Nanobody substitutions against a rhodanese domain-containing protein from Imtechella halotolerans

The surface covered here is a mixed one. On the target, Tyr76, Ser77 and Gly78 form a loop beside a helical stretch with Leu81, Met82 and Val84. Asp85 and Phe86 follow in another loop, the strand residues Asn70, Asn71 and Ile72 lie at one side, and Asp137 adds a second acidic spot. The binder is a nanobody (VHH) that reaches this surface with all three CDRs and a few framework residues. The structures are computed, and so is every gain, loss or tie described below. Numbering runs sequentially along each chain as shown.

Target sequence: MKLRVLNFFSMKNNEWLLVIFLLITGVLYSQSNVKTISITEYKMSKGRKYPLIDLRTAQEYEEGHLKRSNNIDFTYSGFALMFVDFKKTTPMYLYCRTGNKSAKAAAILDSLGFKKIINLDGGVERWKEAGLPLVRD

Starting nanobody: QVQLVESGGGLVQPGGSLRLSCAASGSISSFKVIGWYRQAPGEQRESVASMDSEDITEYADSVKGRFTISRDNAKNTVALQMNSLKPEDTAVYYCHAVRRIRGRFYNYWGQGTQVTVSS

The two are predicted to dock like this:
Amino acid sequence: MKLRVLNFFSMKNNEWLLVIFLLITGVLYSQSNVKTISITEYKMSKGRKYPLIDLRTAQEYEEGHLKRSNNIDFTYSGFALMFVDFKKTTPMYLYCRTGNKSAKAAAILDSLGFKKIINLDGGVERWKEAGLPLVRD
Amino acid sequence: QVQLVESGGGLVQPGGSLRLSCAASGSISSFKVIGWYRQAPGEQRESVASMDSEDITEYADSVKGRFTISRDNAKNTVALQMNSLKPEDTAVYYCHAVRRIRGRFYNYWGQGTQVTVSS
Repeated sequence: MKLRVLNFFSMKNNEWLLVIFLLITGVLYSQSNVKTISITEYKMSKGRKYPLIDLRTAQEYEEGHLKRSNNIDFTYSGFALMFVDFKKTTPMYLYCRTGNKSAKAAAILDSLGFKKIINLDGGVERWKEAGLPLVRD
Repeated sequence: QVQLVESGGGLVQPGGSLRLSCAASGSISSFKVIGWYRQAPGEQRESVASMDSEDITEYADSVKGRFTISRDNAKNTVALQMNSLKPEDTAVYYCHAVRRIRGRFYNYWGQGTQVTVSS
């Protein structure tokens, strides 16, 4: 496909402007602020510095959760309202039962302008399978 | 210690209306969010409507246009106006609030009020 469609000034400059525009839009369009790692790679010491969000129901959270996590039910109608006070440049860690809801939540937070979102794949189920500790605080 | 007490539930015919009220023991303006959940028999508890301290509201798709959440800071109450009620709205309705203290979220629940929509 030719990028050469108009002749109103240097066609070479116009062609590069179109290419640059397409490259810029392609980079911006494909950019994602979501990183996915296994939940077993999560170091609990990070909870002292960065928010850790448990996206499960309140009942599931009360039965056992990762230390220092905050419960924000992904299905809550006010889900987005819960995040208005968080700094969007601070890393945020998300988990759920298995990783499916947390991947969807990560995409929503990305669209809301959060710049560093870490999805903890495998969720509480993988954490438990690895023998890692839960609390009921 | 926060206490939430619901009132206004009852039996109503399809197409009818009910107004639920939730009285809070503390200042309602101190909650990050406040709202309503419901639970039908044999189902999981689901969020219905919510409101933050800036009066921004959110609704479940199943109730948009029929239900309206509002609050009265002077009376320390939040209300759910439910119009055009359907049999599928039959559930126990729970008042719910969230407070954020030192970066941590605390959930508070009422005891629930039954709403039955039946002809």

1. The first design carried V33I + Y59G. The binder's Val33, in CDR1, lay against the target's Tyr76, Leu81 and Met82, while Tyr59, in CDR2, only grazed Ser77. In terms of binding the target, the pair presumably makes the binder inferior to the incumbent, which remained the starting design. Neither new residue was placed reliably in the model. Glycine gives up a whole aromatic side chain, which may have hurt, but the two effects can't be separated.

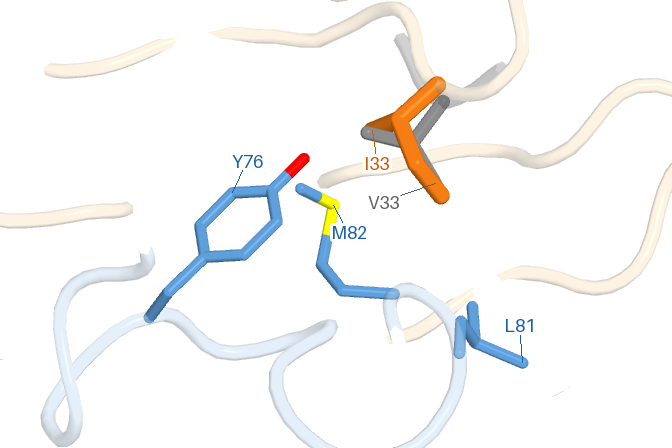
Close-up of V33I with target residues Tyr76, Leu81 and Met82; old side chain gray, new one orange, target residues blue. Here and below, any dashes link polar atoms that lie close in one sampled model; only those that persist from model to model count as bonds in the text.

2. Next came D52E, tried on the starting design. Asp52, in CDR2, packed against the target's Leu81. This was likely a poorer binder than the incumbent, so Asp52 stayed. The model gave no dependable position for Glu52. Charge is unchanged, so the extra length is the likelier problem, perhaps because it fits less well beside Leu81.

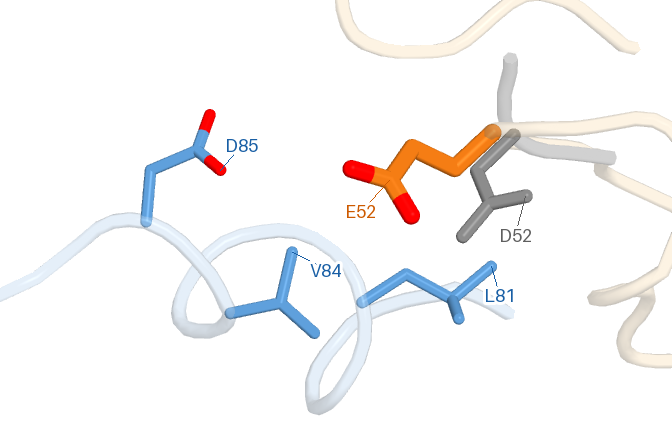
Close-up of D52E with target residues Leu81, Val84 and Asp85.

3. E58D made the opposite change in length, also in CDR2. Glu58 rested on the target's Ser77, Gly78 and Leu81. The substitution was likely a setback, and the incumbent was kept. Asp58 still met Ser77 but no longer Gly78 or Leu81, and the backbone hydrogen bond from the binder's Gly103 to Asn70 also disappeared. The shorter side chain probably covers too little of this patch.

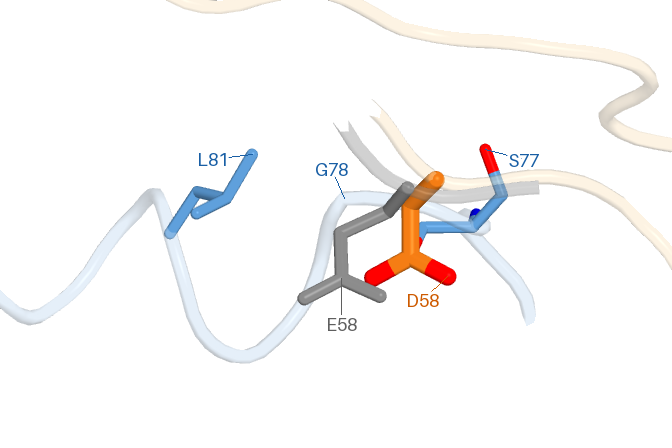
Close-up of E58D with target residues Ser77, Gly78 and Leu81.

4. H96N changed the start of CDR3, where His96 packed on the target's Tyr76. In terms of binding the target, it presumably makes the binder far inferior to the incumbent, still the starting design. Asn96 had no trustworthy placement. A plausible reason is the loss of an aromatic ring next to Tyr76, which a small polar amide can't replace.

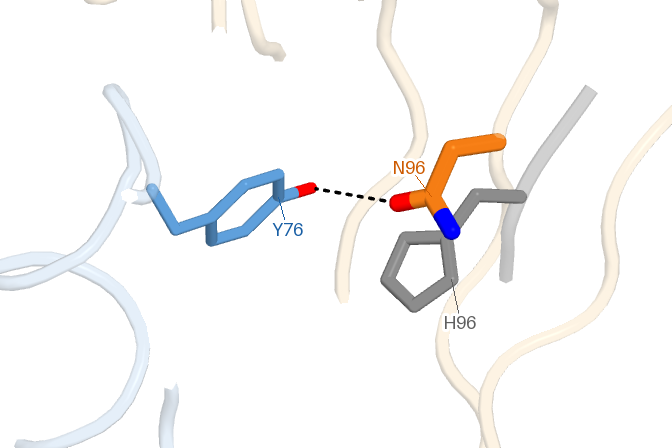
Close-up of H96N with target residue Tyr76.

5. K32N + F105W altered two loops at once. Lys32, in CDR1, packed on the target's Met82 and formed a salt bridge with Asp85. Phe105, in CDR3, packed on Asn70, Ile72, Met82 and Phe86, and its backbone hydrogen-bonded to Asn70. The result was likely a much poorer binder than the incumbent, which stood unchanged. Neither replacement was confidently positioned. Asparagine removes the charge facing Asp85 and tryptophan is bulkier than phenylalanine; either could be to blame.

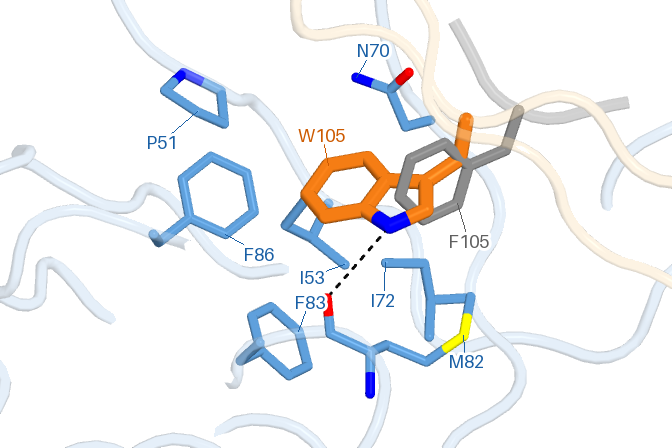
Close-up of F105W with target residues Pro51, Ile53, Asn70, Ile72, Met82, Phe83 and Phe86.

6. K32Q + R104A returned to Lys32, with its Met82 packing and Asp85 salt bridge, and added Arg104 in CDR3, which had a salt bridge with the target's Asp137. The pair was likely a major setback, and both original residues were retained. Neither new side chain could be located with confidence. Both substitutions remove a positive charge that faced an acid, which probably explains the drop, though not how it divides between them.

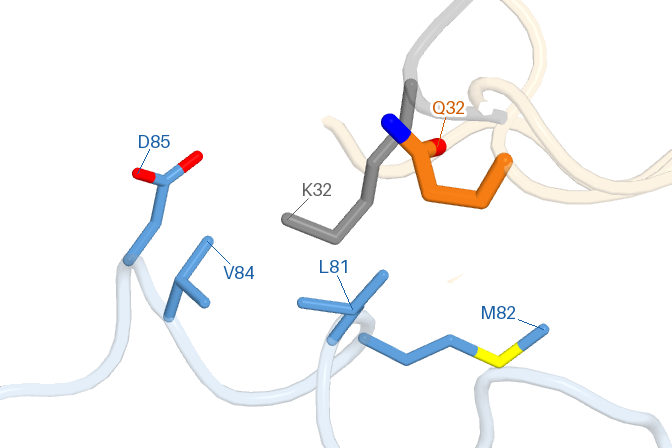
Close-up of K32Q with target residues Leu81, Met82, Val84 and Asp85.

7. S53R + N107H turned to two residues that did little at the interface. Ser53, in CDR2, had no lasting contact with the target, and Asn107, late in CDR3, only brushed Asn71. In terms of binding the target, the pair presumably makes the binder superior to the incumbent, so both substitutions were carried forward. Arg53 came just within reach of Asp85, and the His107 side chain hydrogen-bonded to the backbone of Asn71. Both contacts suit their surroundings, but the gain can't be assigned to either one.

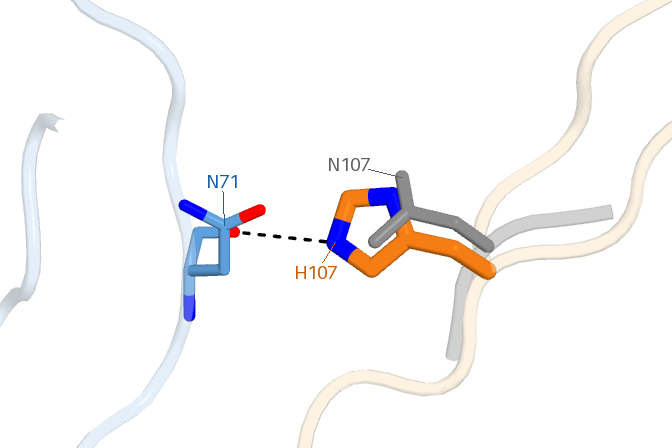
Close-up of N107H with target residue Asn71.

8. R100E reversed a charge in CDR3 of the new incumbent. Arg100 had a salt bridge with the target's Asp85 and packed on Phe86. The design was likely a much better binder than the incumbent and took its place. The contacts don't explain this: Glu100 sits near Asp85 with the same charge, which should be unfavorable, and no new contact makes up for it.

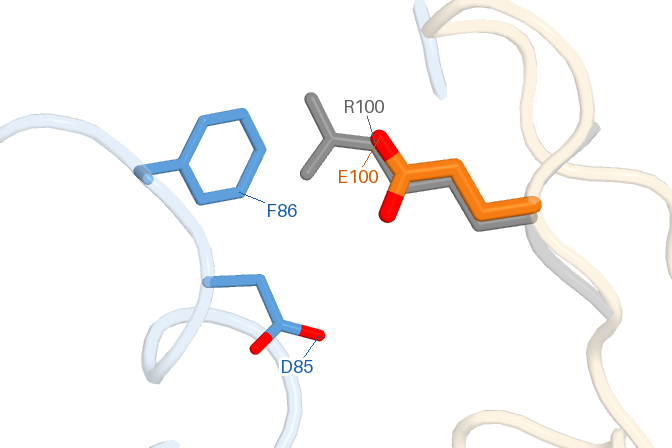
Close-up of R100E with target residues Asp85 and Phe86.

9. K32I + H107S was built on the design with Glu100. Lys32 packed on the target's Met82, hydrogen-bonded to its backbone and held the salt bridge with Asp85; His107 hydrogen-bonded to the backbone of Asn71. The pair was likely a severe setback, and the incumbent kept Lys32 and His107. Neither new residue was placed reliably. Isoleucine can't pair with Asp85, which probably contributed, but the role of serine remains unresolved.

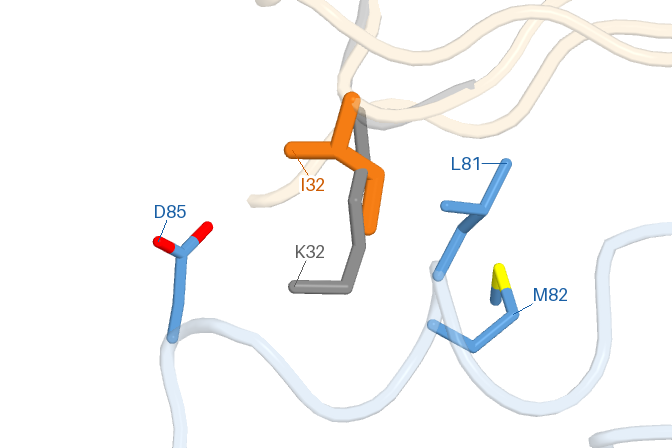
Close-up of K32I, laid onto the earlier design's pose, with target residues Leu81, Met82 and Asp85.

10. E58F went back to the CDR2 glutamate that packed on the target's Ser77, Gly78 and Leu81. In terms of binding the target, it presumably makes the binder far inferior to the incumbent, so Glu58 remained. Phe58 touched the same three residues, so the contact list does not account for the loss. It shows only that covering the patch isn't enough.

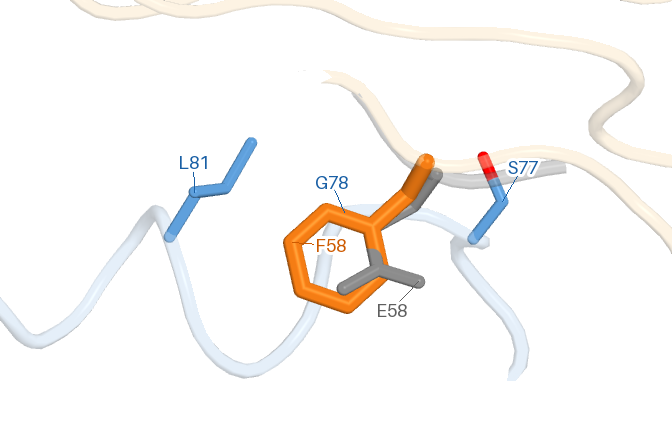
Close-up of E58F with target residues Ser77, Gly78 and Leu81.

11. E100D + G103D placed two aspartates in CDR3. Glu100 sat near the target's Asp85 with like charge, and Gly103 made a backbone hydrogen bond to Asn70. This was likely on par with the incumbent, which was kept. Asp100 had no stable contact, while Asp103 preserved the backbone bond. That bond doesn't depend on a side chain, which may be why position 103 accepted the change.

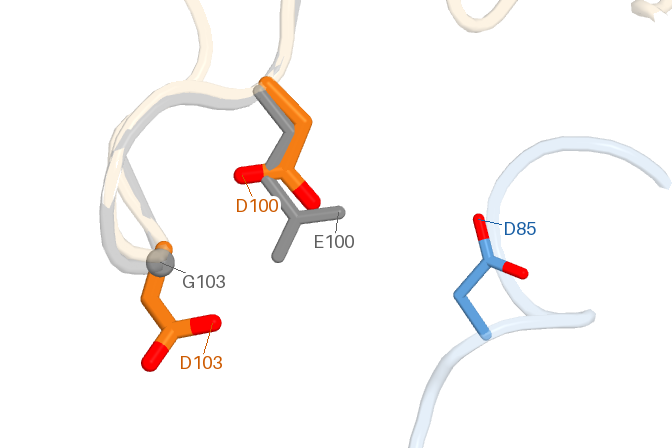
Close-up of G103D and E100D with target residue Asp85.

12. H107D tested position 107 alone. His107 hydrogen-bonded through its side chain to the backbone of the target's Asn71. The substitution was likely a setback, and His107 stayed in the incumbent. Asp107 made no lasting contact with the target, so the missing hydrogen bond is the probable reason.

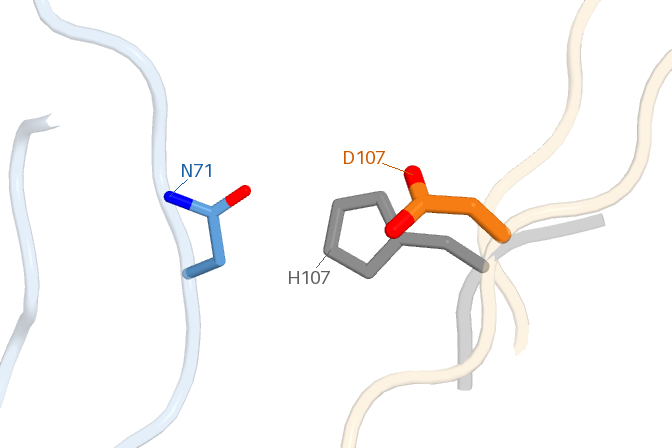
Close-up of H107D with target residue Asn71.

13. E54R reversed a charge in CDR2, where Glu54 had no steady contact with the target. In terms of binding the target, it presumably makes the binder superior to the incumbent, and Arg54 was carried forward. Arg54 packed on Val84, and the binder's Arg104 now packed on Asp137 as well. The long arginine side chain probably gains useful contact at a position that had been idle.

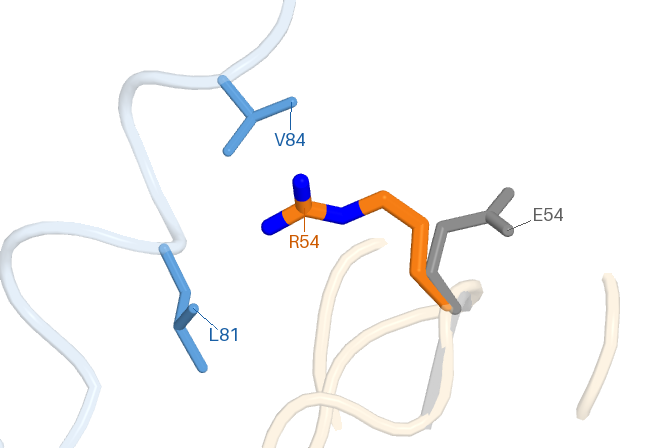
Close-up of E54R with target residues Leu81 and Val84.

14. F105N examined Phe105 by itself in the design with Arg54. Phe105 packed on the target's Asn70, Ile72, Met82 and Phe86, with a backbone hydrogen bond to Asn70. This was likely a far poorer binder than the incumbent, which was retained. Asn105 kept the backbone bond and Met82 contact, and its side chain gained a hydrogen bond to the backbone of Asn71. It lost Ile72 and Phe86, and Lys32 lost its salt bridge with Asp85. One polar bond probably can't repay the lost hydrophobic packing.

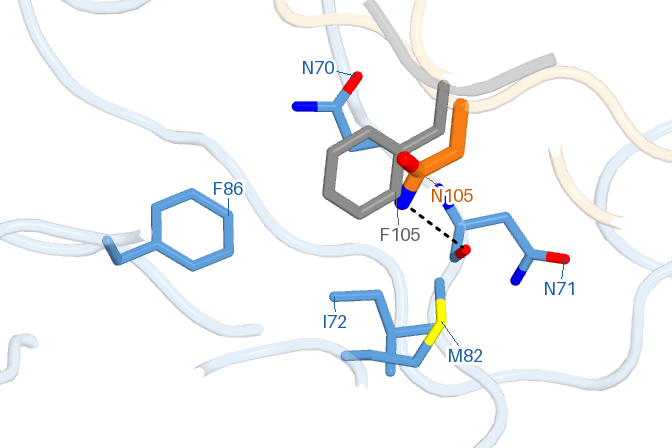
Close-up of F105N with target residues Asn70, Asn71, Ile72, Met82 and Phe86.

15. R104K exchanged one positive side chain for another in CDR3. Arg104 packed on the target's Asp137 and formed a salt bridge with it. The substitution was likely a wash, and the incumbent kept its arginine. Lys104 preserved the salt bridge but not the packing, which suggests that the positive charge matters most here.

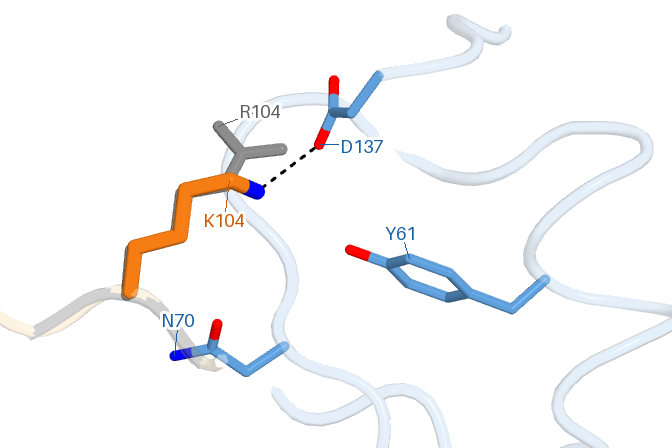
Close-up of R104K with target residues Tyr61, Asn70 and Asp137.

The overall best is therefore the starting nanobody with S53R + N107H + R100E + E54R, predicted to bind far better than the start. In its modelled complex, Arg53 forms a salt bridge with the target's Asp85.

Final nanobody: QVQLVESGGGLVQPGGSLRLSCAASGSISSFKVIGWYRQAPGEQRESVASMDRRDITEYADSVKGRFTISRDNAKNTVALQMNSLKPEDTAVYYCHAVREIRGRFYHYWGQGTQVTVSS

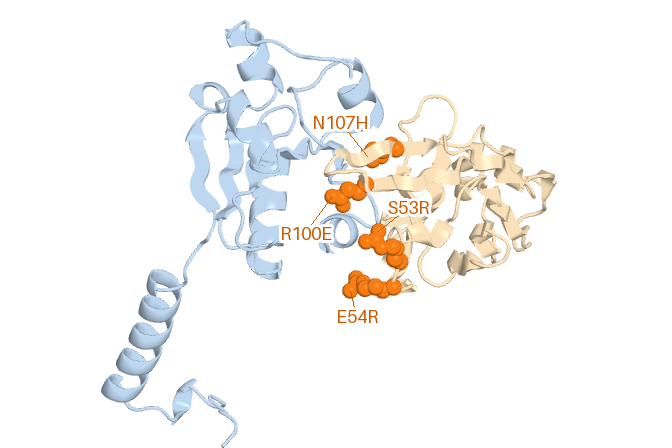
The whole final complex, target pale blue and binder pale orange, with the side chains that differ from the start as orange spheres.

For this target, the predictions favor an aromatic residue at the heart of CDR3: Phe105 against Ile72, Met82 and Phe86, with His96 against Tyr76. Asparagine was costly at both positions. They also favor positive charge facing the target's acids. Lysine or arginine at 104 suits Asp137, and Lys32 suits Asp85, although every loss at 32 came with a second substitution. In CDR2, Asp52 and Glu58 are best left alone: a longer acid at 52, and either a shorter acid or an aromatic ring at 58, all scored as losses. Arg54 is favored beside Val84. His107 is preferred to aspartate for reaching the backbone of Asn71, while Arg53 is promising but was never tested apart from it. An acid at 100 is favored over arginine despite the nearby Asp85, a reminder that simple charge matching does not explain everything on this surface.